# Design review: a minibinder for a Chloroflexota nitroreductase

The binder covers a helical surface with exposed aromatic side chains, along with neighbouring loops rich in basic residues. The target is a nitroreductase domain-containing protein from Chloroflexota, possibly a single domain of it, and the binder is a 69-residue minibinder. All structures and binding outcomes here come from computation, and none has been measured.

Target sequence: MELDEAIKGRRSIRKYKKGAVIPREDLEAMIEAATWAPSSTNVQPWRFILVTQRELIAQMAQAVFDRFQELSKRAYEAGEKRVAAFCRFMRSYGGFFGEASAVIVACTERYDISRFGLDEYALMAKVKELGGPSLEASLIRTVEKSVVMAVQNLLLKAHELGYGACVMDSPLVIEDELRQMLDISEEQQLVMVIPLGVPAQKPQPPERIPVSEVRRYV

Starting binder: GLSPKQFERAQRNLVALYKQAVKDYKESDDEEDKENPLVFGSPPMLASQKEYLIEYFGVDEDELDEIAA

In silico complex, binder last:
């Protein structure tokens, strides 16, 4: 598959063939593609959790459903009817990963600046003392950007291999439960959830904002 | 809040998502999927999408029913 074809042909796939199994070899190829992404100071902070047990995937999806149900009830009781409607919608839409053959949870390690001879805590404390901004948010953004680039490679490789994938943020509504279910340490940040399967839908090409509207020369 | 332009774009995107889900429903052969709210294109999923479009965006129900026809 040519590069332009992969970039323009990749779609967010939200429906998957029931009972399909993704071979370990193909999952490994997707992760390998992800690891060729660039990263700040080549720190390679991405950590991927591959969930292939259907019972665990179903538990994760049920937890998302229950959380949005709870939030919908709270929103309704608070008089926030539009928010309640959004949460009712998200019970289903936020959990469609539950029907995937596999789910990848993409996490990031903290940015390890010790390879420059710096202590992260000392640096953050000193910059704050000097009236600078909080560096913690900046360091988190740095490693999250690296993971996002790795995930895009993963999505392109999945597409090349004939699989469908989608990036989901909504499952992070149950971040604390995900950490417990998947034994994710407090030092890692969850970035996104990626369902994978054999496509059972063929979405039309999405609308693209013209290039002239999203760039300017200086 | 959302600007009028942002609101219209979100509405168009969610209507397009509903159209895709309707297509998936019409192409589905799996009876078990008809009751599963997590399956894209299932009647429970379609109902939740329709409700959100009506309640939040004020989309005309007749318009959505025509899409589903």
């Amino acid at each position: 598959m040519e590069l332009d074809e992969a970039i323009k042909g990749r779609r967010s796939i939200r429906k998957y063939k029931k009972g399909a199994v993704i071979p370990r070899e193909d999952l490994e190829a997707m992760i390998e593609a992800a690891t060729w992404a660039p990263s700040s100071t080549n720190v390679q902070p991405w950590r991927f959790i591959l969930v292939t047990q259907r019972e665990l995937i179903a538990q994760m999806a049920q937890a998302v459903f229950d959380r949005f149900q709870e939030l919908s009830k709270r929103a309704y009781e608070a008089g926030e009817k539009r928010v309640a409607a959004f949460c009712r919608f998200m019970r289903s839409y936020g959990g469609f990963f539950g029907e995937a053959s596999a789910v990848i949870v993409a996490c990031t390690e903290r940015y390890d600046i010790s390879r420059f001879g710096l202590d992260e805590y000392a640096l953050m404390a000193k910059v704050k003392e000097l009236g600078g901004p909080s560096l913690e948010a900046s360091l988190i953004r740095t490693v999250e950007k690296s993971v996002v680039m790795a995930v895009q490679n993963l999505l392109l490789k999945a597409h090349e291999l004939g699989y469908g994938a989608c990036v989901m943020d909504s499952p992070l509504v149950i971040e604390d439960e995900l950490r417990q279910m998947l034994d994710i340490s407090e030092e890692q940040q969850l970035v996104m959830v990626i369902p994978l399967g054999v496509p059972a839908q063929k979405p039309q090409p999405p609308e693209r904002i013209p290039v002239s509207e999203v760039r300017r020369y200086v | 809040g959302l600007s009028p332009k942002q609101f219209e774009r979100a509405q168009r995107n969610l209507v397009a998502l509903y159209k895709q889900a309707v297509k998936d429903y019409k192409e589905s052969d799996d009876e078990e999927d008809k009751e599963n709210p997590l399956v894209f294109g299932s009647p429970p999923m379609l109902a939740s999408q329709k409700e959100y479009l009506i309640e939040y965006f004020g989309v005309d129900e007749d318009e959505l029913d025509e899409i589903a026809a």

In the starting model, the binder's third helix lies along the target's helical face, where binder M45, Q49 and Y52 meet a stretch running from target A85 to Y93. The binder loop from N36 to F40 reaches target S92, Y93, G95 and E99. The binder's first helix crosses the target loops carrying R14, K15 and Q201 to E207, while binder D30, E32 and D33 gather around target K18.

Each design is made from the running best, initially the starting binder, and replaces it only if predicted to bind better. Mutations always refer to the binder.

## 1. L38K/M45I

If L38K/M45I is engineered into this binder, the target is predicted to find it a far looser partner. Binder L38, in the loop, rests against target G95, whereas lysine reaches to target A61 and hydrogen bonds with Q62. In the third helix, isoleucine keeps methionine's contact with target S92 but loses Y93. Binder E32 also loses its salt bridge to target K18.

A glycine leaves room for a hydrophobic neighbour to sit close to the helix, so moving the side chain away from G95 may cost more than the new hydrogen bond returns. The two mutations' effects cannot be separated, and neither is kept.

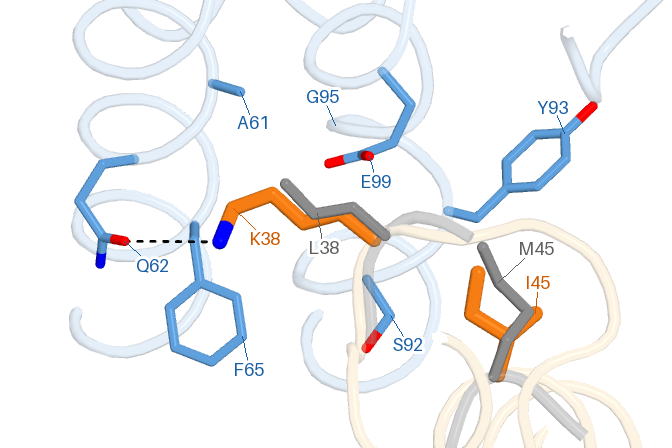
L38K/M45I near target A61, Q62, S92, Y93 and G95, with old side chains in gray, new ones in orange and target residues in blue. Throughout, dashed lines are the polar contacts of just the one model drawn; the text follows the consensus of the predictions, so the two can differ.

## 2. K23T/P37M

Comparing K23T/P37M with the running best, the predicted binding advantage goes to the running best. Binder K23, in the first helix, hydrogen bonds to the backbone of target K202, while the shorter threonine makes no lasting contact. In the loop, methionine touches target F65 and S92 but loses the backbone hydrogen bond that P37 makes to S92. Proline's ring may hold the loop in the shape that bond requires, although either mutation could be responsible. Both are dropped.

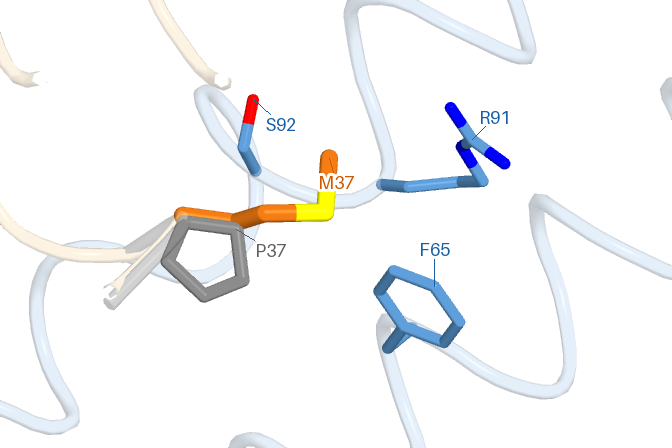
P37M beside target F65, R91 and S92.

## 3. L17Y/L38G

With L17Y/L38G installed, the binder is expected to prove far inferior. Binder L17, in the first helix, lies against target R14 and Y93, and L38 covers target G95. The variant cannot be placed reliably on the target, so its contacts are unknown. Tyrosine may crowd the first site, while glycine removes a hydrophobic side chain and makes the loop more flexible. Both leucines stay.

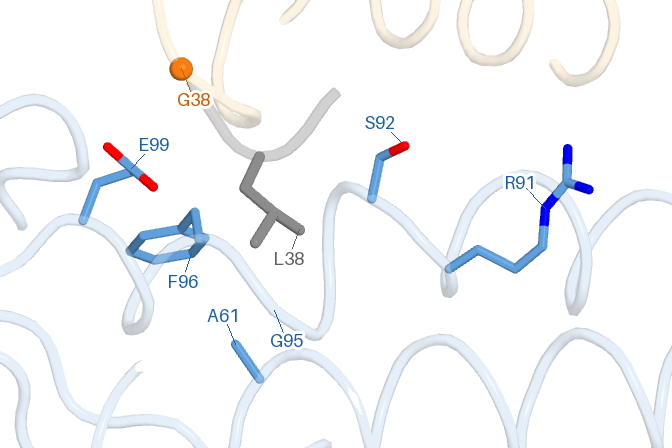
L38G near target S92, G95 and F96, with the variant laid onto the earlier design's pose.

## 4. D24Q

If D24Q is introduced, the target should find the binder an essentially unchanged partner, by prediction. Binder D24, in the first helix, touches target K15 and hydrogen bonds to Q201. Glutamine touches both without the hydrogen bond, and binder Q20 and K23 lose their links to target P203 and K202. This suggests that neither the negative charge nor that hydrogen bond is essential here. D24 is retained.

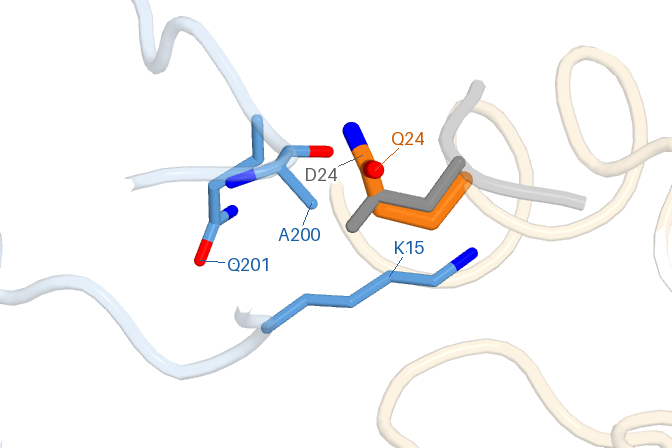
D24Q beside target K15, A200 and Q201.

## 5. N36D

Between N36D and the running best, predicted binding favours the running best. Binder N36, in the loop, hydrogen bonds to target E99. Aspartate has nearly the same shape but lacks the amide donor, and it puts a negative charge beside that glutamate. Trading attraction for repulsion probably explains the decline, despite a new salt bridge between binder D33 and target K15. N36 stays.

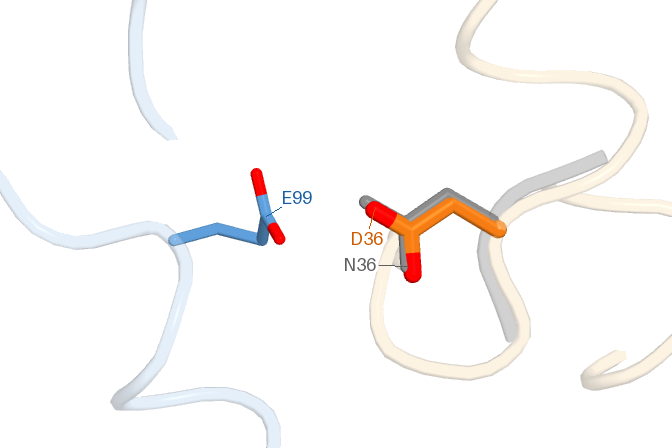
N36D beside target E99.

## 6. P37L

With P37L in place, the binder is predicted to be a far inferior one. Binder P37 makes the loop's backbone hydrogen bond to target S92, and the leucine variant yields no trustworthy binding arrangement. This time the proline is changed alone. Taken with the methionine in design 2, the result suggests that a larger hydrophobic side chain cannot replace the backbone restraint of the ring. P37 stays.

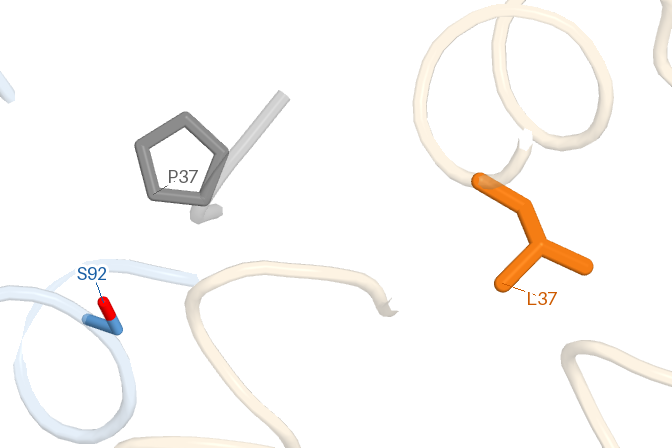
P37L near target S92, with the variant superimposed on the earlier design's pose.

## 7. M45Q/Y52W

If the binder carries M45Q/Y52W, the target is expected to find it a looser partner. Both positions are in the third helix. Glutamine keeps methionine's contact with target S92 but loses Y93, and tryptophan meets the same target A85, F86 and F89 as tyrosine. A polar amide may suit this largely hydrophobic face poorly, or the larger ring may fit less well. The contacts do not settle which, and neither mutation is kept.

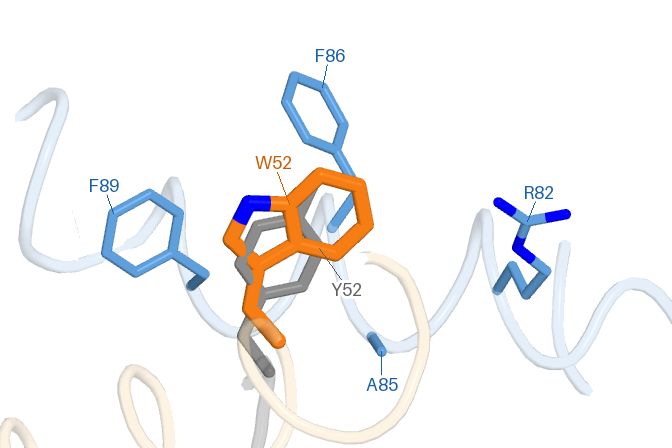
Y52W against target R82, A85, F86 and F89.

## 8. Q6E

Q6E against the running best gives a predicted binding advantage to the variant. Position 6, in the binder's first helix, makes no persistent target contact as either residue. Elsewhere, binder S48 gains contact with target F89 and binder E51 with target A85, while the K23 hydrogen bond to target K202 disappears.

The contacts offer no direct explanation. Glutamate near a helix's N-terminus can stabilise it, and may also complement a basic target surface from a distance. Q6E joins the running best.

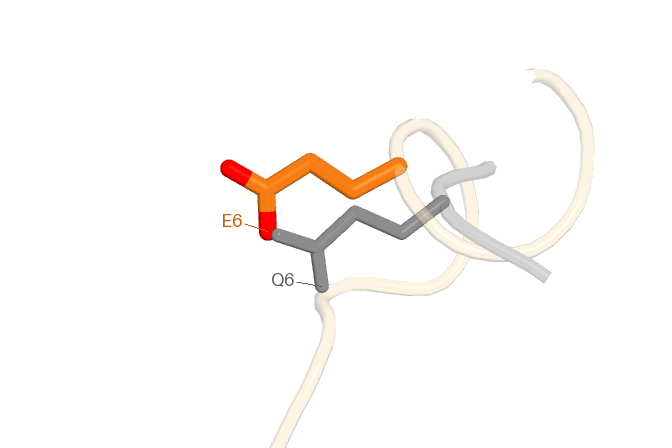
Q6E, with no target residue close enough to be drawn.

## 9. S48A/Q49N

With S48A/Q49N installed, the binder is expected to prove far inferior. Binder S48 and Q49, in the third helix, both lie against target F89. Alanine only grazes target R88 and F89, while the shorter asparagine still reaches F89. Binder L38 also loses contact with target S92, and binder M45 with target Y93. Shrinking both side chains may leave the F89 ring poorly covered, though their shares of the loss are unknown. Both mutations are dropped.

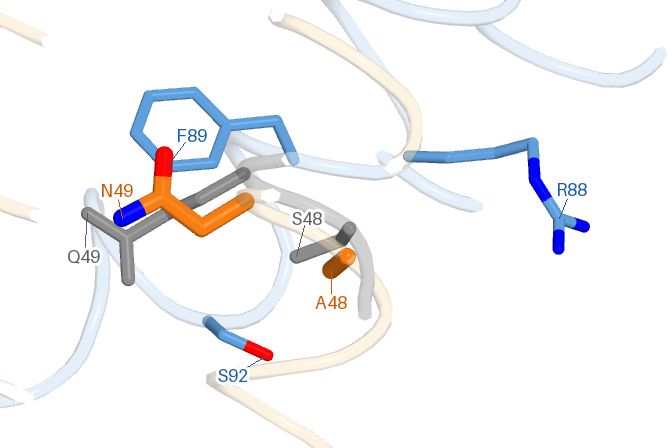
S48A/Q49N beside target R88, F89 and S92.

## 10. E55K

If E55K is engineered in, the target is predicted to find the binder a looser partner. Binder E55, in the third helix, touches target K81 and A85. Lysine keeps A85, loses K81 and brings its positive charge close to target R88. This end of the target helix is strongly basic, so repulsion is the likely cause. E55 stays.

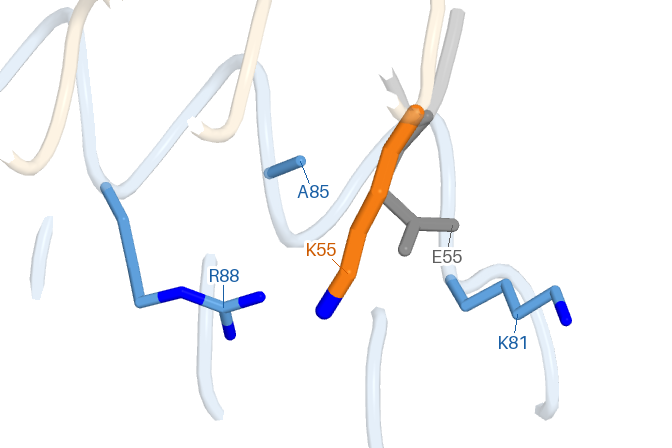
E55K near target K81, A85 and R88.

## 11. N13D

For predicted binding, N13D and the running best come out roughly tied. Binder N13, in the first helix, only brushes target E207, and aspartate makes no sustained contact. The same substitution is costly at position 36, where it breaks a hydrogen bond, but here there seems to be little to lose. N13 is retained.

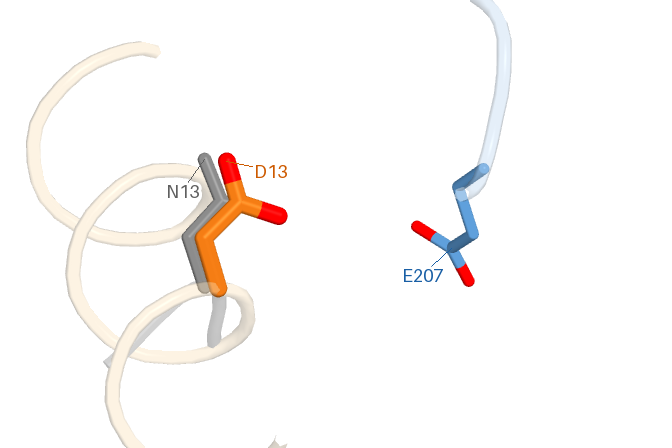
N13D near target E207.

## 12. M45L/Q49F

With M45L/Q49F in place, the binder is predicted to be a superior one. In the third helix, leucine keeps methionine's contact with target S92 and gives up Y93, while phenylalanine takes over from glutamine against target F89. Binder D24 gains a backbone hydrogen bond to target K15, and binder L38 loses contact with target S92.

An aromatic ring plausibly covers F89 better than an amide, and leucine suits a helix, but neither mutation is tested alone. Losing Y93 at position 45 is compatible with a gain, so that loss by itself is a weak explanation for designs 1 and 7. Both mutations join Q6E in the running best.

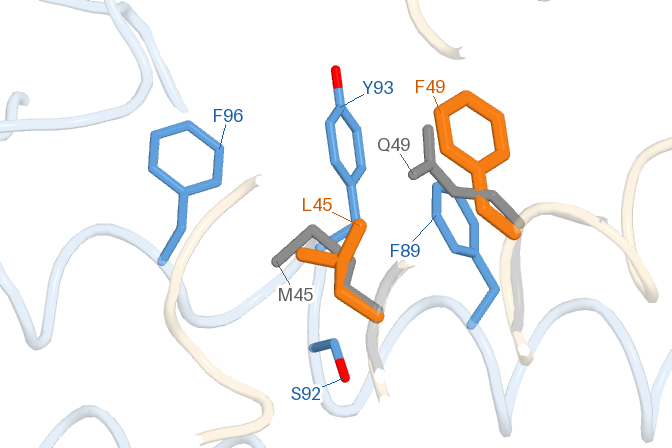
M45L/Q49F beside target F89, S92, Y93 and F96.

## 13. Q11K/P43E

If Q11K/P43E is added, the target is expected to find the binder a tighter partner. Position 11 is in the binder's first helix and position 43 is at the start of its third, and neither holds a target contact before or after. The only interface change brings binder D33 near the like-charged target E99, which does not explain a gain. An effect on the binder's own fold is possible. Both mutations are carried forward.

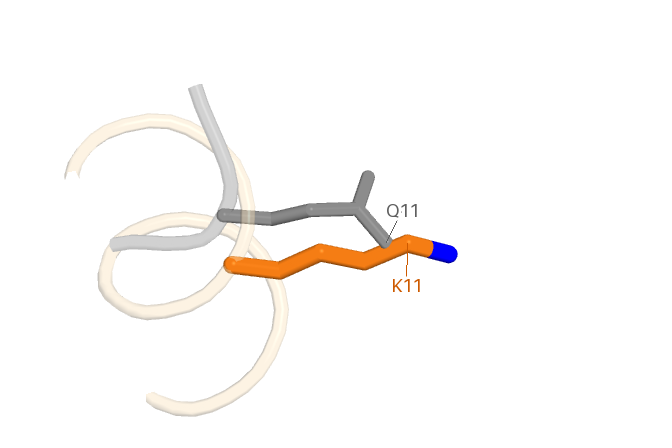
Q11K, with no target residue near enough to appear.

## 14. E63Y/A69R

Setting E63Y/A69R against the running best gives a near tie in predicted binding. Position 63 is in the binder's fourth helix and position 69 is its C-terminus. Neither the old nor the new side chains engage the target, which fits the lack of effect. Neither mutation is adopted.

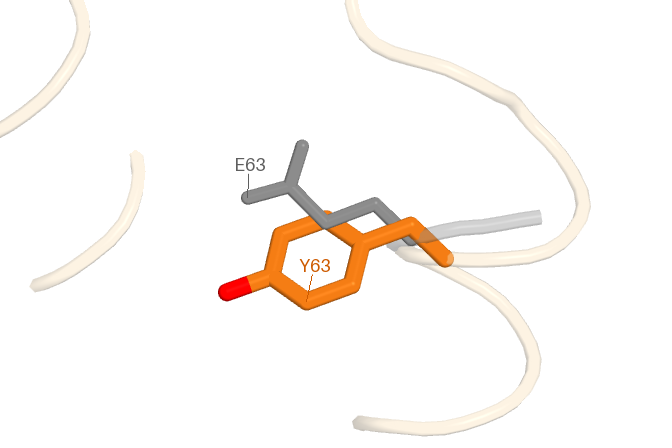
E63Y, with no target residue within drawing range.

## 15. L17W/E51A

With L17W/E51A installed, the binder is predicted to prove far inferior. In the first helix, tryptophan keeps leucine's contact with target Y93 but loses R14. In the third, binder E51 touches target A85 and forms a salt bridge with R88, whereas alanine loses the bridge and only skims A85.

Either change could be costly. Both designs with an aromatic residue at position 17 fare badly, hinting at limited room, but each carries a second mutation. L17 and E51 stay.

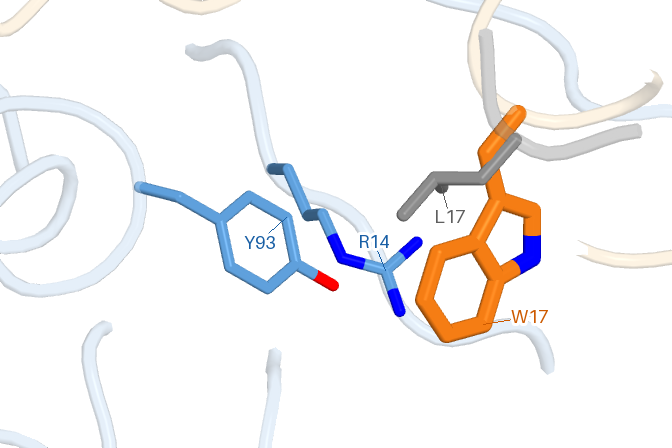
L17W beside target R14 and Y93.

## 16. D24T/D33Y

If D24T/D33Y is built into the binder, the target is expected to find it a looser partner. Threonine preserves aspartate's contact with target K15 and hydrogen bond to Q201. In the binder's second helix, Y33 lies against target K15 and K18, giving up the salt bridge to K18 while relieving the like-charge approach to target E99. Binder S28, V39 and F40 also gain contacts.

Because position 24 tolerates glutamine in design 4, the lost salt bridge is the likelier cause, though it is not isolated. Neither mutation is kept.

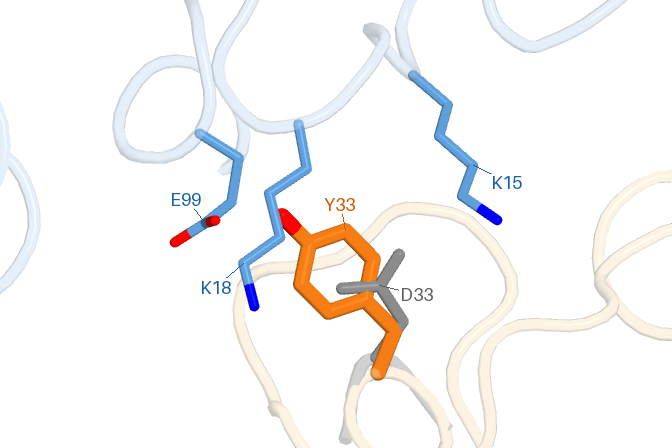
D33Y near target K15, K18 and E99.

## The final design

The best design overall is design 13, which carries Q6E/Q11K/P43E/M45L/Q49F. It is predicted to bind far better than the starting binder, and its interface is modelled with confidence.

Final binder: GLSPKEFERAKRNLVALYKQAVKDYKESDDEEDKENPLVFGSEPLLASFKEYLIEYFGVDEDELDEIAA

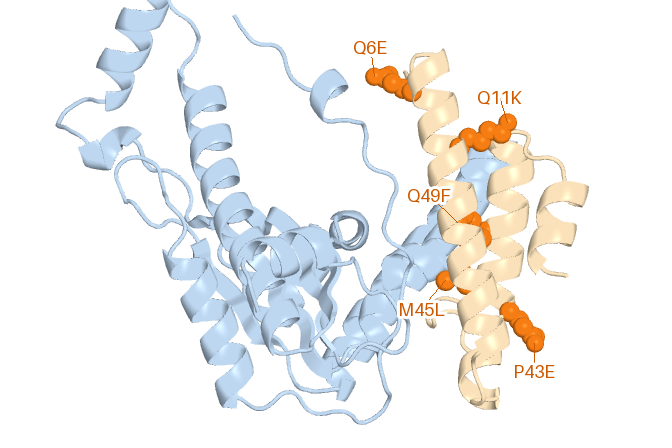
The whole final complex, with the target in pale blue, the binder in pale orange and side chains that differ from the start as orange spheres.

## What this target wants from a binder

The predictions favour hydrophobic cover on the target's helical face. Binder F49 and Y52, supported by S48, cover target F89, with Y52 extending to A85 and F86 and L45 resting on S92. Binder L17 and F40 meet target R14 and Y93, and L38 covers G95. Designs that enlarge L17, replace L38 with lysine or glycine, or shrink positions 48 and 49 all fare much worse, though each involves paired mutations.

In the binder loop, the predictions favour proline at 37 and a neutral hydrogen bond donor at 36, facing target E99. Leucine at 37 and aspartate at 36 are each unfavourable on their own.

Around the edges, the predictions favour complementary charge: binder D30, E32 and D33 at target K18, and binder E51 and E55 beside the basic patch that includes target R88. Lysine at 55 is best avoided. Binder R12 pairs with target E207 but is untested. Positions 13, 24, 63 and 69 appear tolerant of some change, while Q6E and the Q11K/P43E pair improve predicted binding without direct contact, for reasons that remain uncertain.